The target is the core-binding (CB) domain of the tyrosine recombinase XerC from Mycobacterium bovis.

Target sequence: MQAILDEFDEYLALQCGRSVHTRRAYLGDLRSLFAFLADRGSSLDALTLSVLRSWLAATAGAGAARTTLARRTSAVKAFTAWAV

Starting antibody Fv, heavy chain (HC) and light chain (LC): VH: QVQLVQSGGEVKKPGASVKVSCKASGYRFRFRYISWVRQAPGQGLEWMGWIFPNSGRTNYEQKFQGRVTMTTDTSTGTAYMELRSLTSDDTAVYYCARIMVGPFVIRAASAMDVWGQGTTVTVSS VL: DIQLTQSPDSLAVSLGERATINCKSSQSLYDDDYDEDLLAWYQQKPGQPPKLLIYWASNRASGVPDRFSGSGSGTDFTLTISSLQAEDVAVYYCQQSHGGTYTFGGGTKVDIK

Here is the predicted structure of the unmutated complex.
């Protein structure tokens, strides 16, 4: 998990030119998603649209702003596009 | 360019095992399922199972449960399929194929977009 | 287990005419999570691996000519070649992936004439 996030961070910095602030935010979002999957006894191979929606709903239920939800969606989109 | 390159053909005796390799290049191997499909001479396509390289998690077709083992080596980007206790009914071309994914989704639920060239396994006494 | 029945087993069609291949599933292939029918079509020529033509019932794979189209939903699916070309002589397979397991249809051989 951590090694993959380090590789993704390097990709964001070197190939996408993302700022330190954006990269830190995206990595935080992905750690939250991975923890959410782990709490359900799951891993990345169980990532589906319904899991994503549930994670975002839990994020909203904890009081997160709409901009945080949008950023989390963008982080997962960027990660899955890079990974696959 | 995305490629799956398989090991060469093999001739085996009944009761032996065969292990076919499938070397991936041109994409991130770790997060793409590899499926194995075989085709006996003059017959249709038969799905054998898939493996997710990141976790090593597999799903085998019931017919092959107990006889097949699928593994990966993520450091070389190579998938392996081992079939044990061979009979003449196992004579076939064996293919590896990559399962395509959509945005946001990694679950195995789509078609096979890239195929290896096939490995002929002949089982004869 | 989901069974796929293709029809016909073989088909002869004049060059430039329409070829139609059917695939019937024993169960619905609709997947709520994808909001798609998990049915694909492949072309296989002698001595070659299968080539993906259509995924999720109706989506044409990259590089596939637009004379190939997929249609249908639920349990009944169709592959159409609108104007058969000489290079389209092949065996065509449907394939389902509902529930994370994979099943192929029996194949349909398409010939000219």

Both the structures and the changes in binding described here were computed by a model that scores predicted interfaces; none were measured.

## Step 1: HC F31T/R32Y

The starting design served as the first reference. Residues are numbered sequentially along each chain. Two neighbors in the CDR-H1 loop changed together. HC F31 had rested against the target's I4, L44 and A83, all nonpolar, while HC R32 had lain against the target's V84.

The pair ranked far lower than the reference, which therefore stayed in place. The model could not place either new side chain with confidence, so there are no new contacts to describe. One plausible inference is that threonine, small and partly polar, offered the nonpolar patch much less than phenylalanine had. The pair does not show how much each mutation contributed.

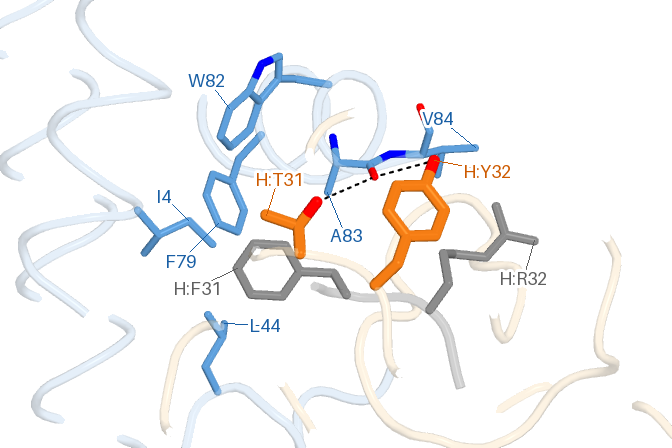
Close-up of HC F31T/R32Y, with the old side chains in gray, the new ones in orange and the target's I4, L44, F79, W82, A83 and V84 in blue. Each close-up shows one of several predicted models, with close polar atoms joined by dashes; a bond that most other predictions lack is treated as absent in the text.

## Step 2: HC R28Y/F52N/V101A

This step touched all three heavy-chain CDRs. In CDR-H1, HC R28 had formed a salt bridge with the target's E7, and its side chain had hydrogen-bonded to the backbone of W82 while lying against W82 and A83. In CDR-H2, HC F52 had sat against D45. In CDR-H3, HC V101 had touched V84.

Computed binding went down by a large margin, and the reference was kept. None of the three new residues had a reliable predicted position. Tyrosine carries no positive charge to pair with E7, which may be part of the reason, but three mutations made together cannot be told apart.

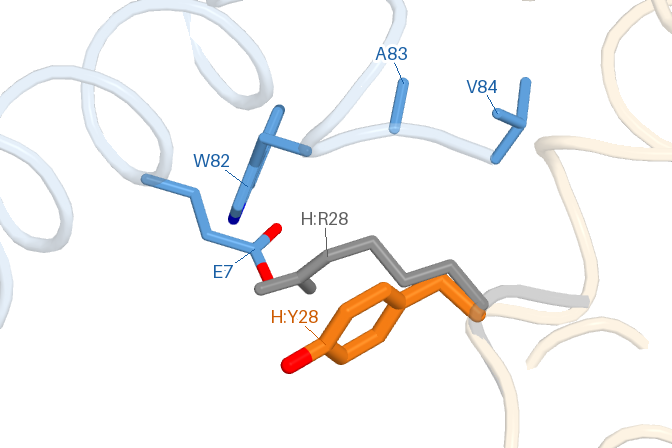
Close-up of HC R28Y, with the variant laid onto the earlier design's pose, and the target's E7, W82, A83 and V84.

## Step 3: HC R28E

Here HC R28 changed alone, from a positive side chain to a negative one. The contacts at stake were the same: the salt bridge with the target's E7, the hydrogen bond to the backbone of W82, and the packing against W82 and A83.

The mutation was predicted to diminish binding, so arginine remained in the reference. The new side chain's position was uncertain. Charge gives a likely reason: glutamate near the target's own glutamate would replace attraction with repulsion. Because nothing else changed, this result belongs to position 28.

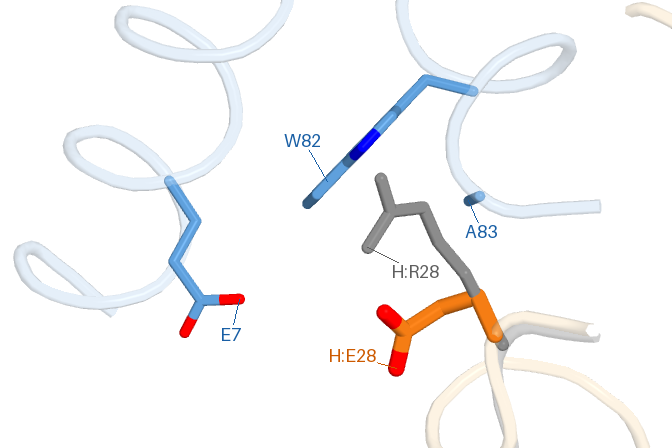
Close-up of HC R28E with the target's E7, W82 and A83.

## Step 4: LC D33L

This mutation moved to the light chain. LC D33, in CDR-L1, had rested against the target's T48 and L49, and its side chain had hydrogen-bonded to the backbone of L49 and S50.

By the score, leucine was inferior to aspartate, and the reference did not change. The model gave no dependable placement for the leucine. Its side chain cannot form hydrogen bonds, so losing those to the target's backbone is the probable cause.

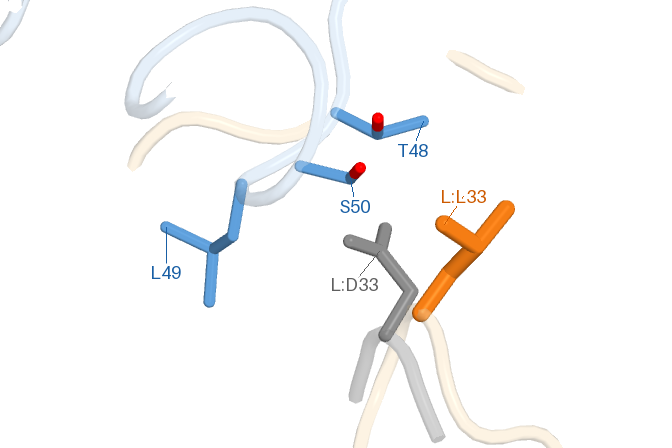
Close-up of LC D33L with the target's T48, L49 and S50.

## Step 5: HC R28N/F104W

HC R28 changed again, this time to a neutral polar residue, together with HC F104 in CDR-H3. That phenylalanine had filled a space among the target's L49, L52, T73, V76 and K77, and its backbone had hydrogen-bonded to T80.

The double mutant ranked worse than the reference and was set aside. Neither new side chain was placed confidently. Asparagine lacks the charge to pair with E7, and tryptophan is larger than phenylalanine; either change could have hurt, and the pair does not say which did.

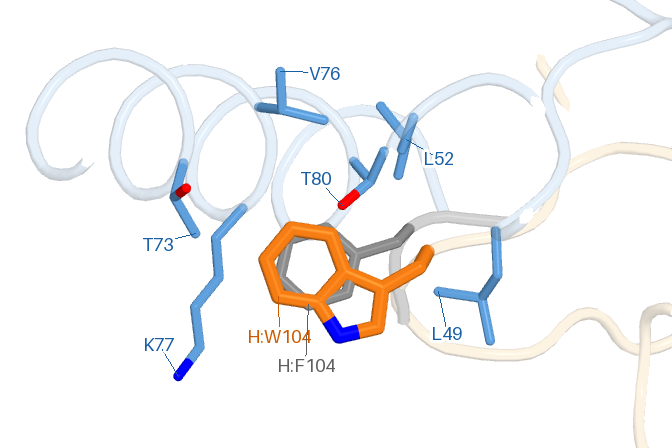
Close-up of HC F104W with the target's L49, L52, T73, V76, K77 and T80.

## Step 6: HC N54L

HC N54, in CDR-H2, had made no steady contact with the target. The mutation put a nonpolar side chain there.

It was predicted to boost binding, and N54L became part of the new reference. The leucine settled against the target's I4 and L44. Elsewhere, HC R30 took over the salt bridge with E7 that HC R28 had held, and HC F31 gained contact with W82. The likely reason is a match of character: a nonpolar side chain now met a nonpolar patch that the polar asparagine had left unused.

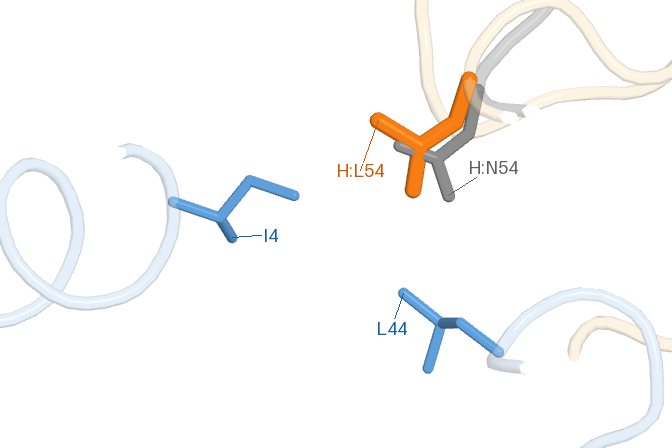
Close-up of HC N54L with the target's I4 and L44.

## Step 7: HC F31L

With N54L in place, HC F31 touched the target's I4, L44, W82 and A83. Leucine is also nonpolar, but smaller and not aromatic.

Computed binding was essentially unchanged, and the reference kept its phenylalanine. Leucine held on to I4, W82 and A83 but gave up L44. HC R32 also lost its contact with V84, and HC L54 its contact with I4. Keeping the nonpolar character probably preserved most of what mattered here.

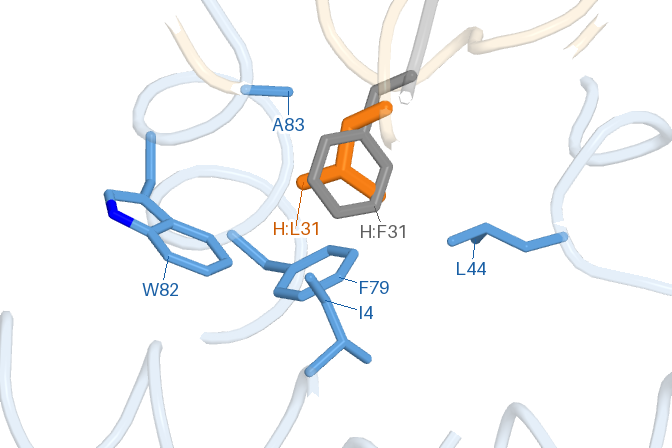
Close-up of HC F31L with the target's I4, L44, F79, W82 and A83.

## Step 8: HC R32W

HC R32 had lain against the target's V84, near the end of the chain shown. Tryptophan exchanged its charge for a large aromatic ring.

The variant ranked lower, so arginine stayed in the reference. Yet the tryptophan still rested against V84, just as the arginine had. The listed contacts do not explain the loss.

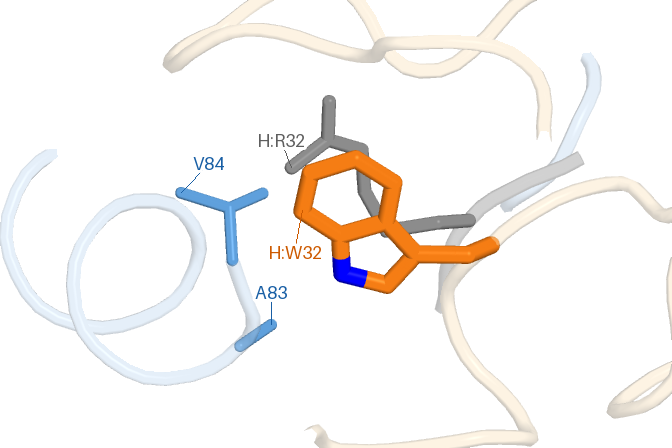
Close-up of HC R32W with the target's A83 and V84.

## Step 9: HC F31L/V101Q/G102F

F31L returned, now with two CDR-H3 mutations. HC F31 still touched I4, L44, W82 and A83; HC V101 sat against V84; HC G102 had no steady contact.

The triple mutant was superior by the score, and all three mutations were carried forward. Leucine 31 reached the target's I4, F79, W82 and A83. Q101 met A83 and V84 only lightly, and F102 only grazed V84. HC S55 gained a hydrogen bond to D45 and HC I106 a contact with T80, while HC R32 lost V84 and HC F104 lost V76. Since F31L alone had made no difference, the gain probably depended on the CDR-H3 mutations, though their own contacts were slight.

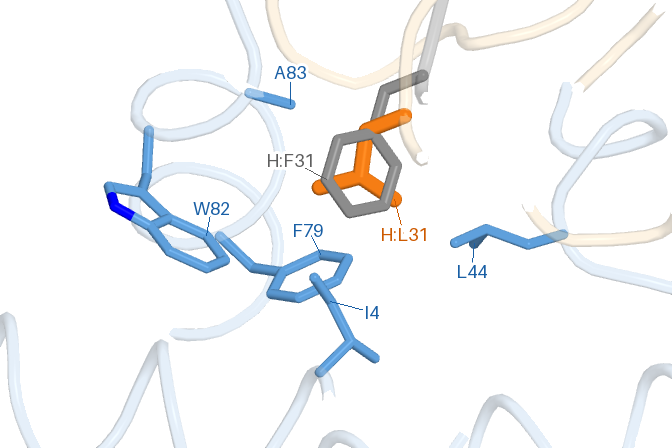
Close-up of HC F31L with the target's I4, L44, F79, W82 and A83.

## Step 10: HC S55N/P103I

HC S55, in CDR-H2, had hydrogen-bonded to the target's D45. HC P103, in CDR-H3, had made only faint contact with T80, A81 and V84.

This pair was predicted to improve binding, and both mutations entered the reference. N55 hydrogen-bonded to S43 as well as D45, and I103 rested firmly against K77 and A81. Asparagine's longer polar side chain and isoleucine's nonpolar bulk both suit these contacts, but the two effects were not separated.

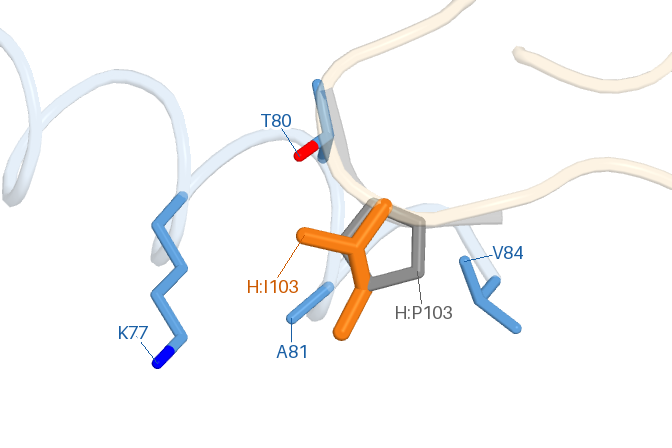
Close-up of HC P103I with the target's K77, T80, A81 and V84.

## Step 11: HC A108P/M112L, LC D32S

None of these three residues had touched the target steadily. HC A108 and HC M112 lie late in CDR-H3, and LC D32 lies in CDR-L1.

The variant scored about level with the reference, which was retained. P108 came lightly against the target's D45, and the backbone of HC R107 gained a hydrogen bond with the backbone of D45. L112 and S32 still made no steady contact. With so little changed at the interface, a level result is unsurprising.

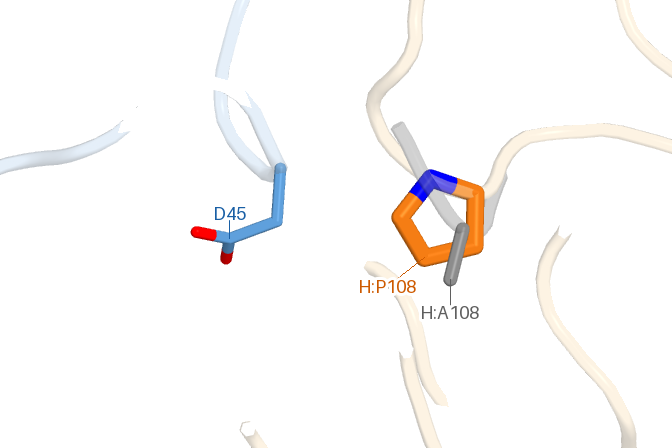
Close-up of HC A108P with the target's D45.

## Step 12: HC R30L

HC R30, in CDR-H1, had held the salt bridge with the target's E7 since N54L was adopted. Leucine cannot make that bond.

The score barely moved, and arginine stayed in the reference. The leucine rested against the target's I4 instead. The new nonpolar contact may have roughly offset the lost charge pairing.

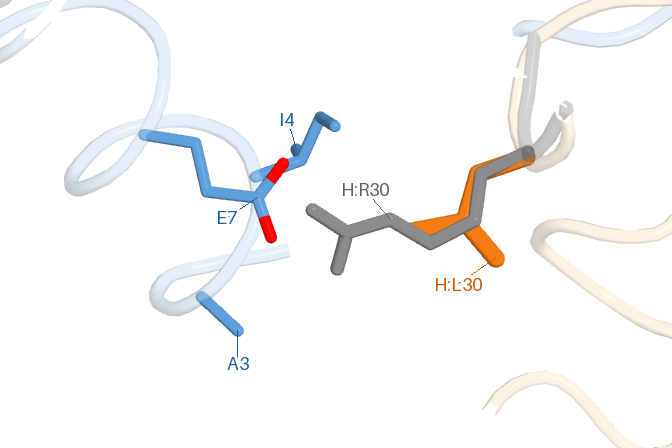
Close-up of HC R30L with the target's A3, I4 and E7.

## Step 13: LC Y34N

LC Y34, in CDR-L1, had no steady contact with the target. The mutation replaced an aromatic side chain with a small polar one.

No real difference was predicted, and the tyrosine was kept. N34 made only slight contact with the target's L49. The position appears to matter little to this interface.

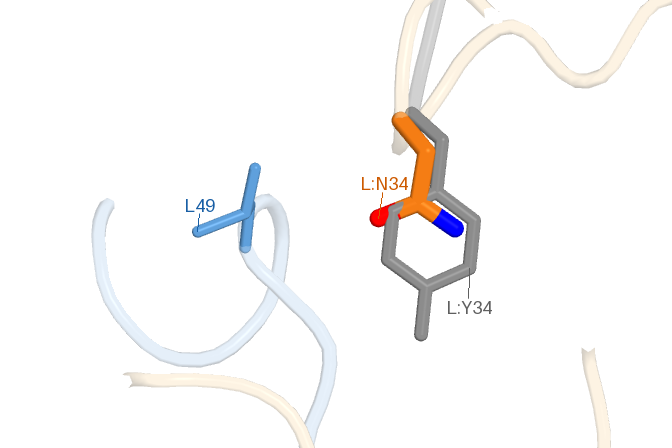
Close-up of LC Y34N with the target's L49.

## Step 14: HC R30L/A108P

Two mutations seen earlier were now combined. HC R30 again gave up its salt bridge with the target's E7, and HC A108 again started without steady contact.

Together they ranked worse, and neither was adopted. L30 lay against I4, P108 lightly met D45, and HC Q101 even gained contact with A83 and V84. R30L alone had been neutral, as had the trio containing A108P, so the contacts do not account for this drop. Mutations that are harmless apart need not be harmless together.

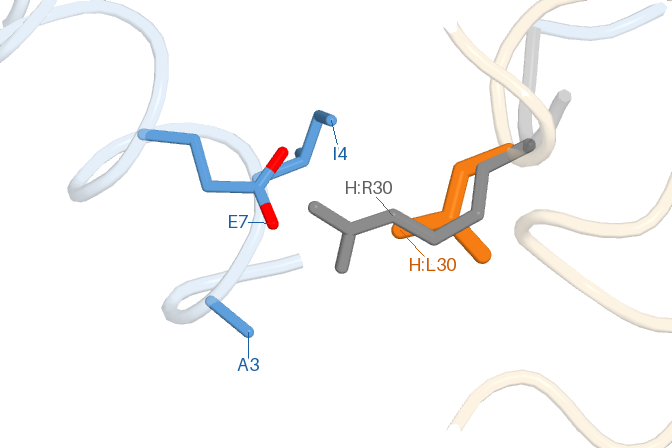
Close-up of HC R30L with the target's A3, I4 and E7.

## Step 15: HC R107S/M112L, LC N59T

HC R107, in CDR-H3, had sat against the target's T48. HC M112 and LC N59, the latter in CDR-L2, had no steady target contact.

The triple mutant ranked higher, and all three mutations joined the reference. S107 made only a light contact with D45, while L112 and T59 still touched nothing steadily. HC I106 shifted its contacts, gaining D45 and losing T80. The smaller serine may have allowed that shift, but the contacts do not clearly explain the gain or assign it to one mutation.

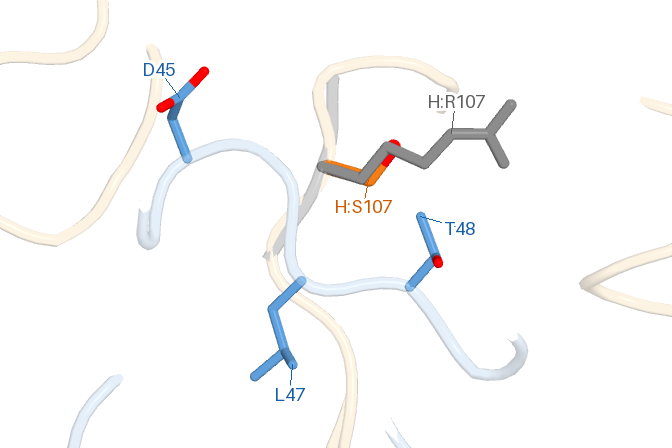
Close-up of HC R107S with the target's D45, L47 and T48.

## Step 16: HC L31I/N55W

HC L31 had touched the target's I4, F79, W82 and A83. HC N55 had hydrogen-bonded to S43 and D45.

Computed binding fell sharply, and the reference stood. I31 lost F79 but kept the other three contacts. W55 lay against M1, S43, L44 and D45, and the side chain of HC R32 gained a hydrogen bond to the backbone of A83. More surface was touched, yet the score was much worse. Losing asparagine's hydrogen bonds is a possible reason, though the two mutations cannot be separated.

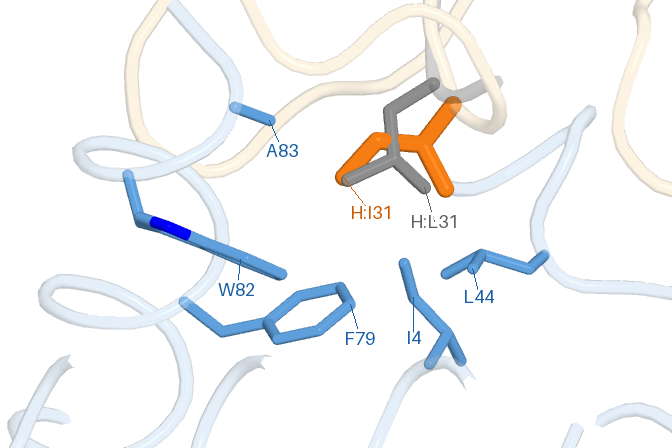
Close-up of HC L31I with the target's I4, L44, F79, W82 and A83.

## Step 17: HC R30L/L31F/F52Y

HC R30 had its salt bridge with the target's E7, HC L31 its contacts with I4, F79, W82 and A83, and HC F52 its contact with D45.

The triple mutant was far inferior by the score and was not carried forward. F31 kept every contact of L31 and added L44, and Y52 still met D45. HC R28 gained A83, and HC L54 gained I4 and L44. L30, however, touched nothing steadily, unlike in the earlier steps, so E7 lost its partner without a nonpolar contact in return. That may have contributed, but it hardly explains so large a fall.

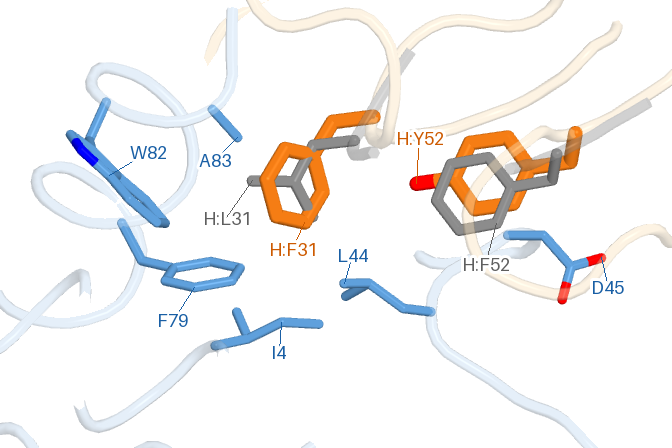
Close-up of HC L31F/F52Y with the target's I4, L44, D45, F79, W82 and A83.

## Step 18: HC R28I/L31I/I106F

HC R28 had hydrogen-bonded through its side chain to the backbone of the target's W82 and lain against that residue. HC L31 had its four nonpolar contacts. HC I106 had touched L44 and D45, with a backbone-to-backbone hydrogen bond to L47.

The variant ranked far worse, and the reference was unchanged. I28 still lay against W82 but could not hydrogen-bond through its side chain, a likely part of the loss. I31 gave up F79. F106 reached L44, L47, F79, T80 and A83 and kept its backbone bond, but lost D45. HC R32 gained a hydrogen bond to the backbone of A83, HC V105 gained T48, and HC Y33 lost its packing against D45. The share due to each mutation is unknown.

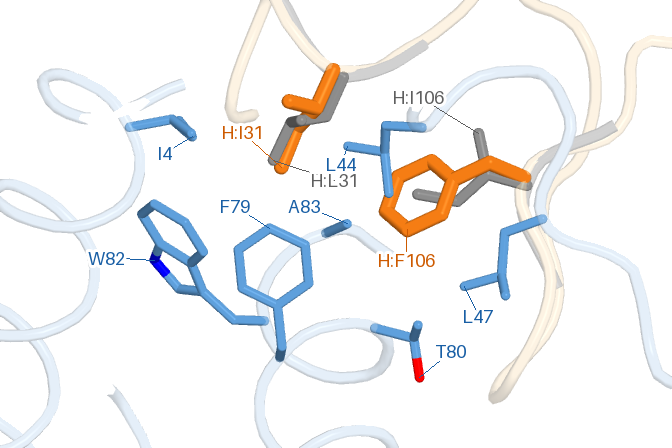
Close-up of HC L31I/I106F with the target's I4, L44, L47, F79, T80, W82 and A83.

## What this target wants from a binder

The best design overall was the reference set at step 15, carrying HC F31L/N54L/S55N/V101Q/G102F/P103I/R107S/M112L and LC N59T. It was predicted to bind far better than the starting design.

Best design, HC and LC: VH: QVQLVQSGGEVKKPGASVKVSCKASGYRFRLRYISWVRQAPGQGLEWMGWIFPLNGRTNYEQKFQGRVTMTTDTSTGTAYMELRSLTSDDTAVYYCARIMQFIFVISAASALDVWGQGTTVTVSS VL: DIQLTQSPDSLAVSLGERATINCKSSQSLYDDDYDEDLLAWYQQKPGQPPKLLIYWASTRASGVPDRFSGSGSGTDFTLTISSLQAEDVAVYYCQQSHGGTYTFGGGTKVDIK

The predictions favor nonpolar side chains in CDR-H1 and CDR-H2 facing the target's I4, L44, F79, W82 and A83. Leucine at HC 54 is the clearest case, since it was tested alone. At HC 31, leucine and phenylalanine scored alike when exchanged alone; threonine and isoleucine appeared only in losing combinations, so the case against them is weaker.

Arginine is favored at HC 28. Glutamate was worse there by itself, and tyrosine, asparagine and isoleucine all came in losing groups. Arginine at HC 30 can pair with the target's E7, but leucine alone was tolerated. At HC 32, arginine is preferred to tryptophan for reasons the contacts do not show.

Around the target's D45, polar or positive partners look suitable: asparagine at HC 55, and HC Y33 and R57, which were never varied. Tryptophan at 55 came with a large loss, though not alone. HC F52 also lies against D45, and both groups that replaced it did worse.

In CDR-H3, isoleucine at 103 and phenylalanine at 104 supply nonpolar contact, and I106 adds a backbone bond to L47. The replacements tried at 104 and 106 lost, but always in company. On the light chain, aspartate at 33 should stay, because its side chain bonds to the target's backbone, while position 34 is forgiving.

Above all, the predictions advise against putting negative charge near E7, giving up side-chain hydrogen bonds for bulk, or assuming that more contact means better binding.

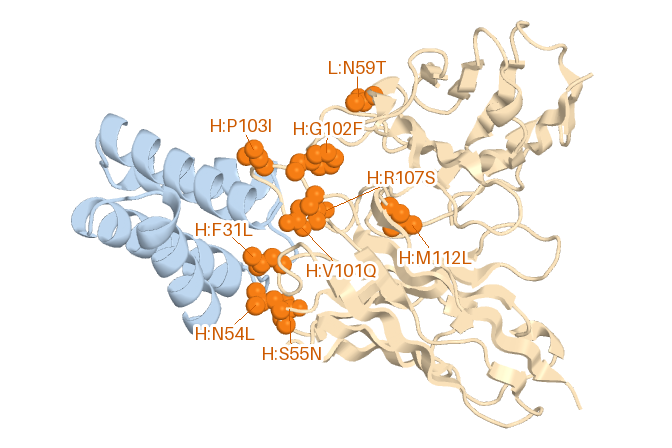
The whole final complex, with the target in pale blue, the binder in pale orange, and the side chains that differ from the start shown as orange spheres.